The target is a VOC domain-containing protein from Streptomyces.

Target sequence: MPHLDFYAHVATRGDVLGVGIGAQPADWEAALGTDFLDVEDRGLLRRDYGLVELSFQEDDGAWPCFGVSVQVHRLRQGTESSVPAALRGVYGAFKARPGFEGLATAIAERGCSVEAETDGNGTAGDMHRYRVPESGVTIFVCADEEDAQGQSGEIWRLSVPPTWWREAG

Starting nanobody, numbered sequentially along the chain: QVQLQESGGGLVQPGGSLRLSCAASGSGIYKLVMGWYRQAPGKQRELVAAIDPFGDTDYADSVKGRFTISRDNAKNTVYLQMNSLKPEDTAVYYCTASRVSGKVLYWGQGTQVTVSS

Computed backbone of the complex, before any changes:
Amino acid sequence: MPHLDFYAHVATRGDVLGVGIGAQPADWEAALGTDFLDVEDRGLLRRDYGLVELSFQEDDGAWPCFGVSVQVHRLRQGTESSVPAALRGVYGAFKARPGFEGLATAIAERGCSVEAETDGNGTAGDMHRYRVPESGVTIFVCADEEDAQGQSGEIWRLSVPPTWWREAG
Amino acid sequence: QVQLQESGGGLVQPGGSLRLSCAASGSGIYKLVMGWYRQAPGKQRELVAAIDPFGDTDYADSVKGRFTISRDNAKNTVYLQMNSLKPEDTAVYYCTASRVSGKVLYWGQGTQVTVSS
């Protein structure tokens, strides 16, 4: 399942090419390059590499990353335009609609667990959420659809949480 | 300066639901991580749920699937929907605000939630 190796790495390690939560924009540029779109608003910065979306907040002259999101659903718009060249160089080809069942297998092969989260506020026609306890990563998976589009079980997004939230207070 | 005011606590039977609200006032609310901590008698405060400026959430393992945090930036309000309540959820619940990179900067006064038959 080579096309799932990137997602399995993120899901089990919480980083992208060795760069993760707490890293500065320049560290991310060194890993993923400069082909991004930045939107800054009053000390918040969103950096969009397509497949990978990053969040930073200005803090005393620095800009630590506090959010890493793998926007898998964007691959439907075009894998070459959505995947940074650095990731294609390491992981090869990316499929437009990768499936969760294969990802869960790849996570287990890396020695990590996948737990379904009961969604107290989820709807049956929206998303299923899974968590990898070893990394804290959340995986959002398309829920069942009633029509012919057949999107159930496709990976929507992975989210890497900041580790300092658990140590706050 | 940010001030936080909780509401919605009370007495509820096991299996019941409550919705906590936290009204925030002050400047810069939109860029803060909003959250809920709780403290039961004789225990340390613990993180219950947090929501960052872009809407991403995190939860304590003990409340996942039962509690949901949300925010309304237009109203500067954060909510905690608590379903399937258990006696172990009995605590004072505190609304919090912090920078994404640091410790909690602001605490509310707390609201009591009591789950008992």

Every structure here is computed, and every statement about binding is drawn from those predictions rather than from measurement.

We begin with K31N/R99K/S101T, and the design ranks better. In CDR1, N31 does what the lysine did, resting on target L44 and making a backbone hydrogen bond to target Q57. In CDR3, K99 keeps the salt bridge to target D59 but stops packing against it, while T101 loses the serine's hydrogen bond to that residue. With no new contact at these positions, the gain has no obvious explanation. All three swaps carry forward.

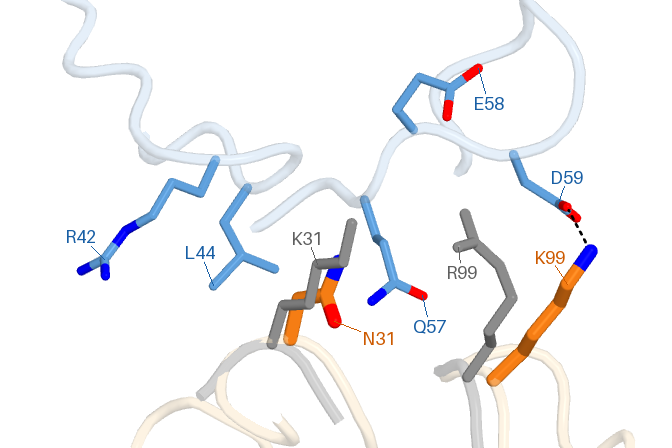
K31N and R99K near target L44, Q57 and D59, with old side chains in gray, new ones in orange and target residues in blue. Throughout, dashed lines are the polar contacts of just the one model drawn; the text follows the consensus of the predictions, so the two can differ.

Next comes P53A/F54D in CDR2, which ranks far worse. Before the swaps, P53 leans on target L44, and F54 lies across target L44, R46, S55 and F66. Afterward, the prediction cannot place the nanobody reliably. Trading an aromatic ring for a small charged group on a partly greasy surface is a plausible cause, though losing the rigid proline may also matter.

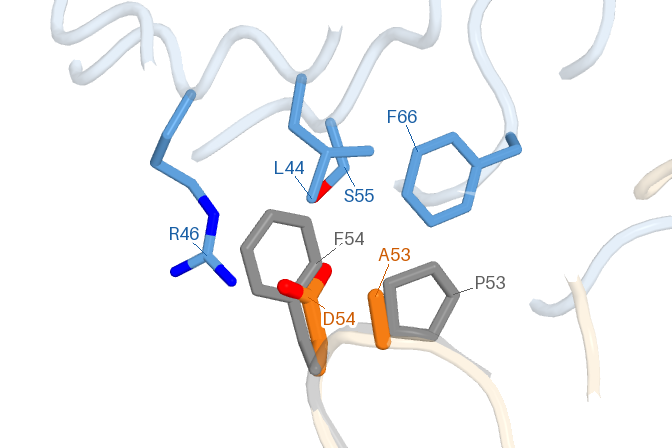
F54D and P53A, laid onto the earlier design's pose, beside target L44, R46, S55 and F66.

Back on the best design so far, S98R/V100A is expected to enhance affinity. The serine had no consistent partner, whereas R98 reaches target W164, whose broad ring suits an arginine. A100 still fits against target Q57 and F66, keeping the backbone hydrogen bond to Q57 but losing the one to W164. Nearby, binder K99 picks up a hydrogen bond to the backbone of target E58. We keep both swaps, without knowing how they share the credit.

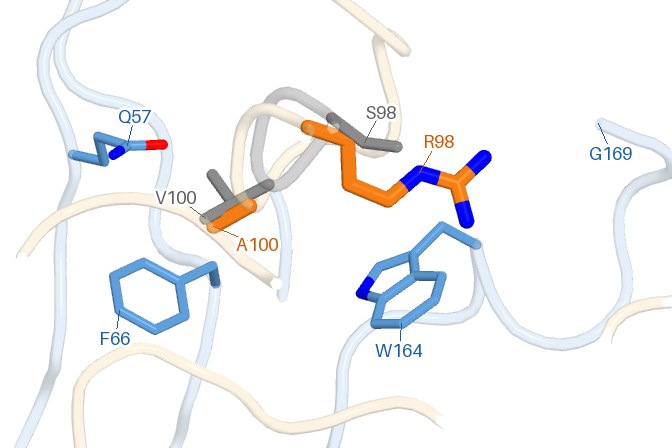
V100A and S98R with target Q57, F66 and W164.

With P53N/Y59E/T101Y, computed binding goes down. N53 still touches target L44, and binder position 59 remains at the fringe of the interface. T101, which by now hydrogen-bonds to target D59, gives way to a tyrosine that spreads over target I21, G22 and P64. That hydrogen bond disappears, as does the packing of binder A100 on target Q57, so the ring may be crowding its loop.

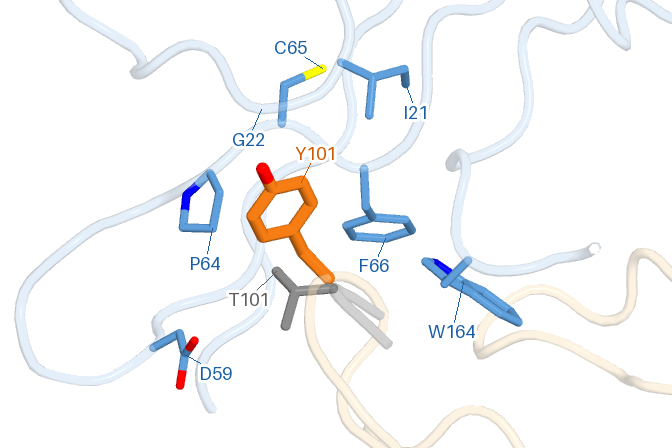
T101Y among target I21, G22, D59 and P64.

The following step, N31F/F54E/D56Q, is predicted to bind much more weakly. F31 packs on target R42 and L44 but lacks the asparagine's hydrogen bond to the R42 backbone. E54 looks reasonable, forming a salt bridge with target R46 and a hydrogen bond with S55, yet it no longer covers L44. Neutral Q56 gives up the salt bridge to target R157. As with aspartate, an acid at 54 appears to be a poor substitute for a ring, although other swaps accompany it both times.

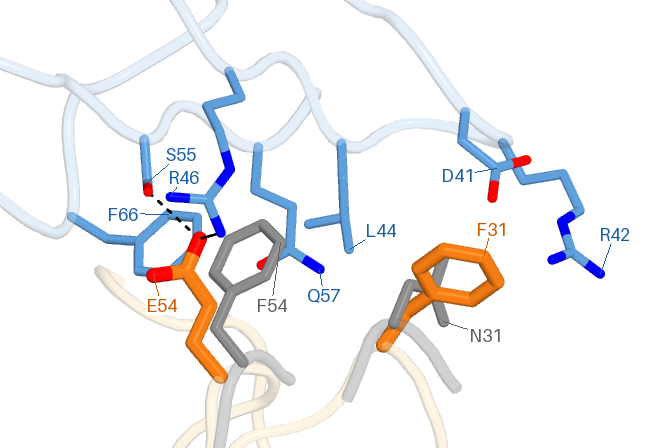
N31F and F54E near target R42, L44, R46, S55 and F66.

Now take V33D/A50N/G102K, which ranks worse. V33 had packed on target W164, and the aspartate hardly reaches it. N50 touches both target W164 and W165, where alanine touched only W165. K102 adds salt bridges to target D59 and D60, while binder T101 loses its hydrogen bond to D59. Perhaps polar groups beside the tryptophans cost more, in shedding their water, than the new charge pairs return.

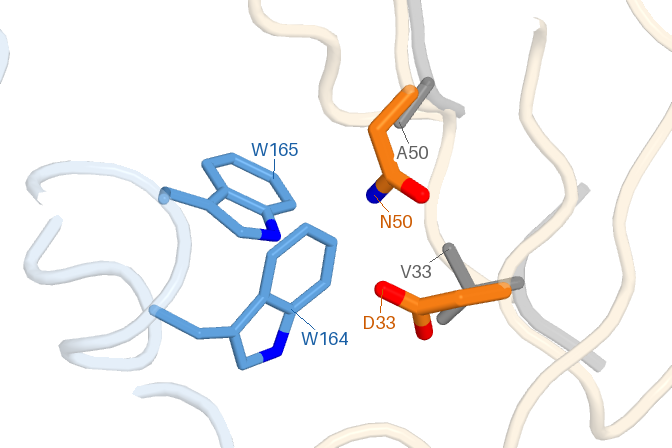
A50N and V33D beside target W164 and W165.

Y30K/P53T is predicted to be very harmful. The tyrosine had rested on target R42; the lysine pairs with target D41 but brings its positive charge close to that arginine. T53 only grazes target L44, where proline packed, and neighboring binder F54 loses L44 too. Charge repulsion and a loosened CDR2 are both candidate causes.

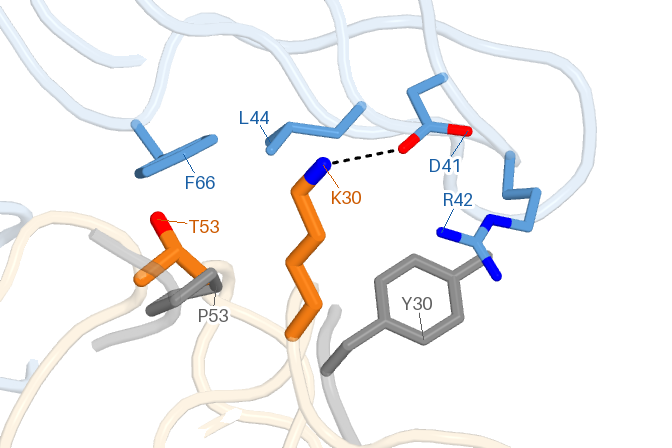
Y30K and P53T with target D41, R42, L44 and F66.

We turn to D58N/K103R, and computed binding goes up. N58 surrenders the salt bridge to target R131, but stays against target W165 and hydrogen-bonds to its backbone, plausibly because an amide can donate where a carboxylate cannot. Binder D61 takes over the pairing with R131, although binder D56 loses target R157 in this model. R103 forms a salt bridge with target D59 that the lysine did not. This becomes the best design so far.

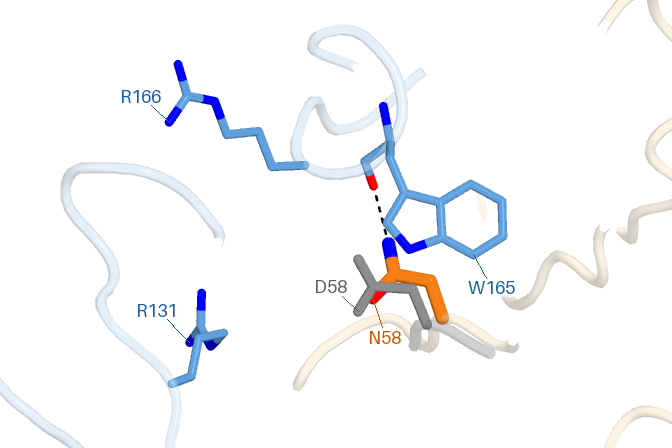
D58N near target R131, W165 and R166.

From there, K99G/T101Y/G102N ranks far worse. K99 had gripped the backbone of target E58 and packed on D59, T101 had engaged target D59 and P64, and G102 hardly touched the target. The variant has no dependable docked position, so we cannot read its contacts. Removing the lysine while enlarging two nearby residues probably disrupts how CDR3 sits.

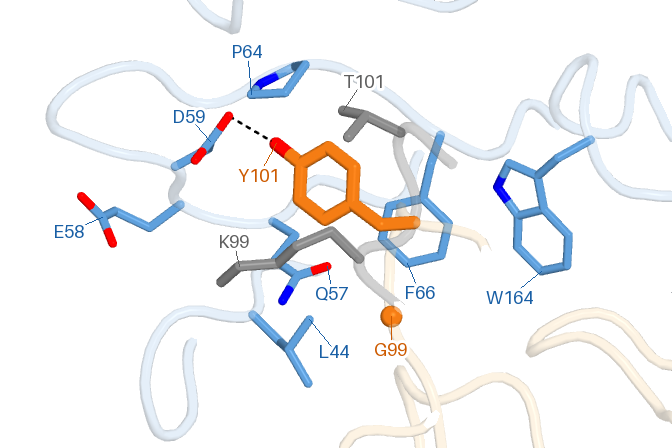
T101Y and K99G with target E58, D59 and P64.

N58D/A100V restores two starting residues, and is expected to reduce affinity sharply. D58 still lies on target W165 but loses the hydrogen bond to its backbone. V100 adds packing on target W164, yet lacks the backbone hydrogen bond that A100 makes to it in the best design so far. The salt bridges from binder D61 to target R131 and from binder R103 to target D59 also vanish. At least one of the two earlier swaps therefore seems to matter.

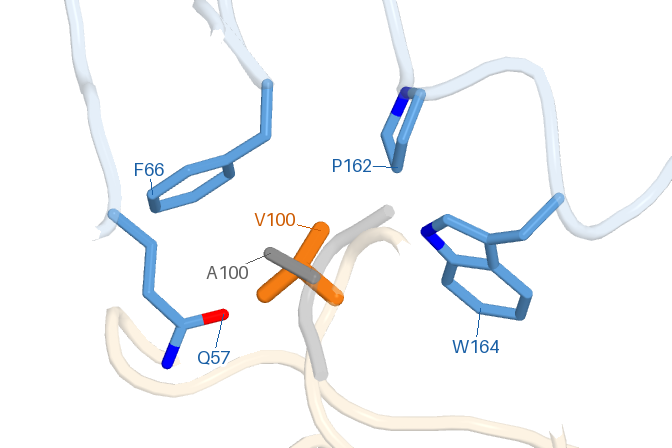
A100V against target Q57, F66 and W164.

For Y30H/R103I, the prediction is weaker binding. Y30 had been touching target D41, R42 and L44, with a hydrogen bond to D41; the smaller histidine engages only R42. Isoleucine at 103 cannot pair with target D59 and finds no other partner, though binder K99 now forms a salt bridge there. Either loss could contribute.

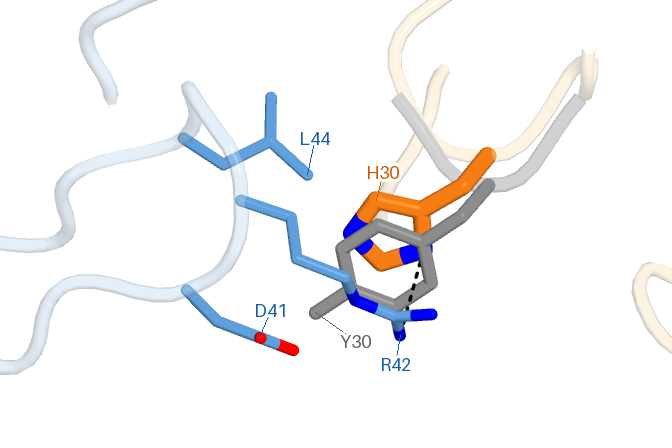
Y30H beside target D41, R42 and L44.

T57Y/R103H leaves the ranking about the same. The threonine scarcely met the target, while Y57 hydrogen-bonds to target D119 and R129 and also packs on N121. Meanwhile H103 drops the salt bridge to target D59, and binder P53 and A100 each lose some packing. Gains and losses may cancel, or neither may count for much. We keep neither swap.

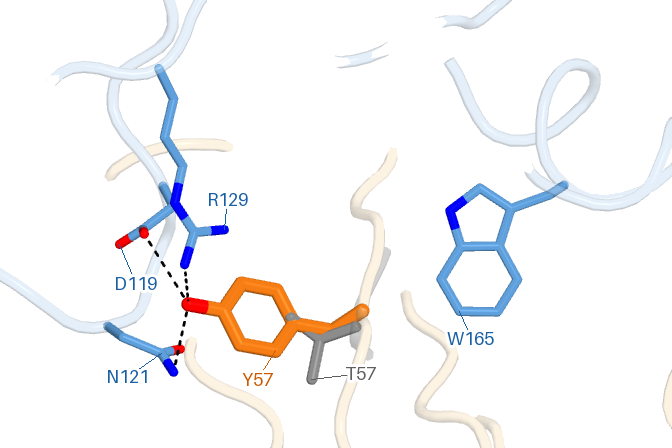
T57Y near target D119, N121 and R129.

Then we have L32F/V33D/T101I, predicted to be harmful. Position 32 only brushes target Q57 with either side chain. D33 does touch target W164 this time, but it sets a charge against the ring where valine offered a nonpolar surface. I101 keeps the contact with target P64 and, having no hydroxyl, loses the hydrogen bond to D59. Binder R103 also lets go of D59, so that acid may be left poorly served.

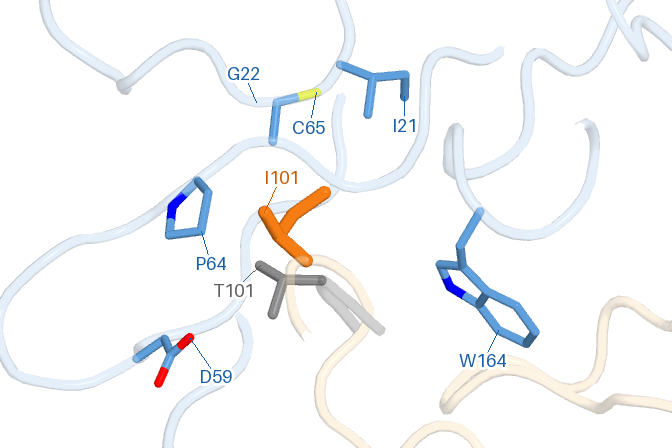
T101I with target D59, P64 and W164.

V33A/F54Y is predicted to bind more tightly. A33 still packs on target W164, and Y54 covers the same target residues as phenylalanine: L44, R46, S55 and F66. The changes lie elsewhere. In the binder framework, Y37 gains a hydrogen bond to target E167 and L47 settles on W164 and E167, while binder Y30 withdraws from target D41 and L44. The smaller alanine may let that target helix sit closer, but this step cannot separate the swaps. Both carry forward.

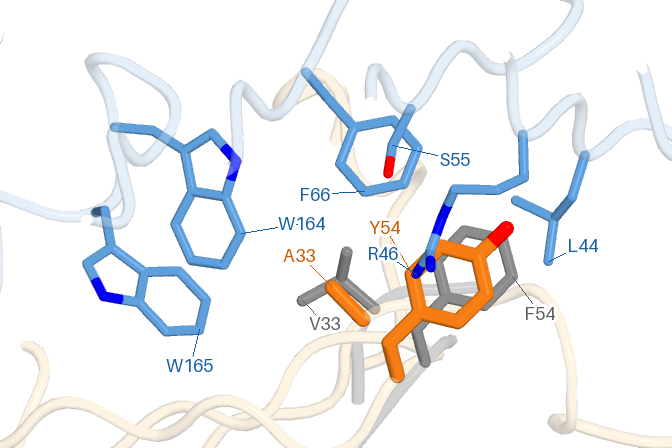
F54Y and V33A with target L44, R46, S55, F66 and W164.

On that background, Y30S/M34A/N58M ranks better. S30 replaces the tyrosine's packing on target R42 with a hydrogen bond, and position 34 stays out of contact. M58 gives up the hydrogen bond to the backbone of target W165 and packs on both W165 and A168, a nonpolar surface that suits methionine. Since asparagine and methionine both appear in improved designs, being uncharged may matter more here than that particular bond. We keep all three.

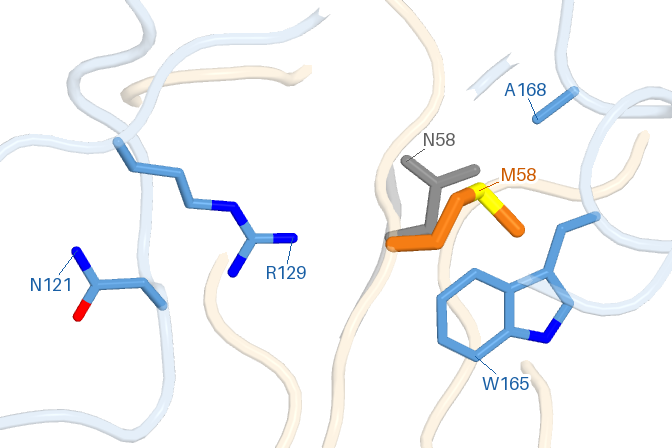
N58M near target W165 and A168.

With D56E/R103K, computed binding is essentially unchanged. D56 is again paired with target R157 in the best design so far, and the longer glutamate preserves that salt bridge. K103 loses the one to target D59, and binder K99 stops packing there, which suggests that these contacts are dispensable. Neither swap is kept.

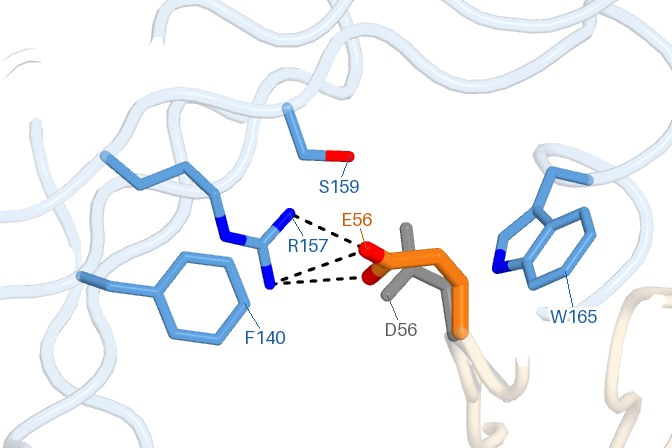
D56E beside target R157 and S159.

The best design overall is thus the one reached with Y30S/M34A/N58M. It ranks far better than the start, its interface is confidently predicted, and it carries Y30S/K31N/V33A/M34A/F54Y/D58M/S98R/R99K/V100A/S101T/K103R.

Final sequence: QVQLQESGGGLVQPGGSLRLSCAASGSGISNLAAGWYRQAPGKQRELVAAIDPYGDTMYADSVKGRFTISRDNAKNTVYLQMNSLKPEDTAVYYCTARKATGRVLYWGQGTQVTVSS

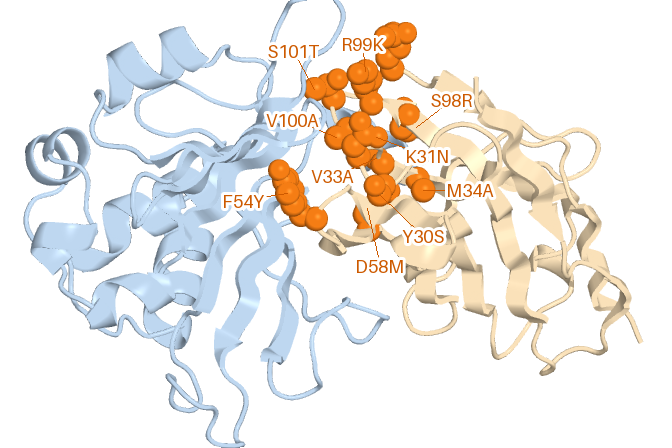
The whole final complex, with the target in pale blue, the binder in pale orange and side chains that differ from the start as orange spheres.

So what does this target want? Most swaps were tested in company, so these are tendencies. Over target L44, R46, S55 and F66, the predictions favor proline at binder position 53 and an aromatic ring at 54. Around target W164, W165 and A168, they favor small nonpolar side chains at 33 and 50, an uncharged one such as methionine at 58, and arginine at 98, which also pairs with target E167. Binder Y37 and L47 help cover that helix.

Along target Q57, E58 and D59, the predictions favor lysine at 99, alanine at 100 with its backbone hydrogen bonds, and a modest threonine at 101. Small polar residues at 30 and 31 suit target R42. Binder acids at 56 and 61 meet target R157 and R131, while position 103 appears fairly tolerant.

The predictions argue against acids at 33, 54 and 58, lysine at 30 beside target R42, and tyrosine or isoleucine at 101. They also warn against judging a swap by the salt bridges it adds: designs that gain a charge pair while uncovering a nonpolar patch repeatedly rank worse.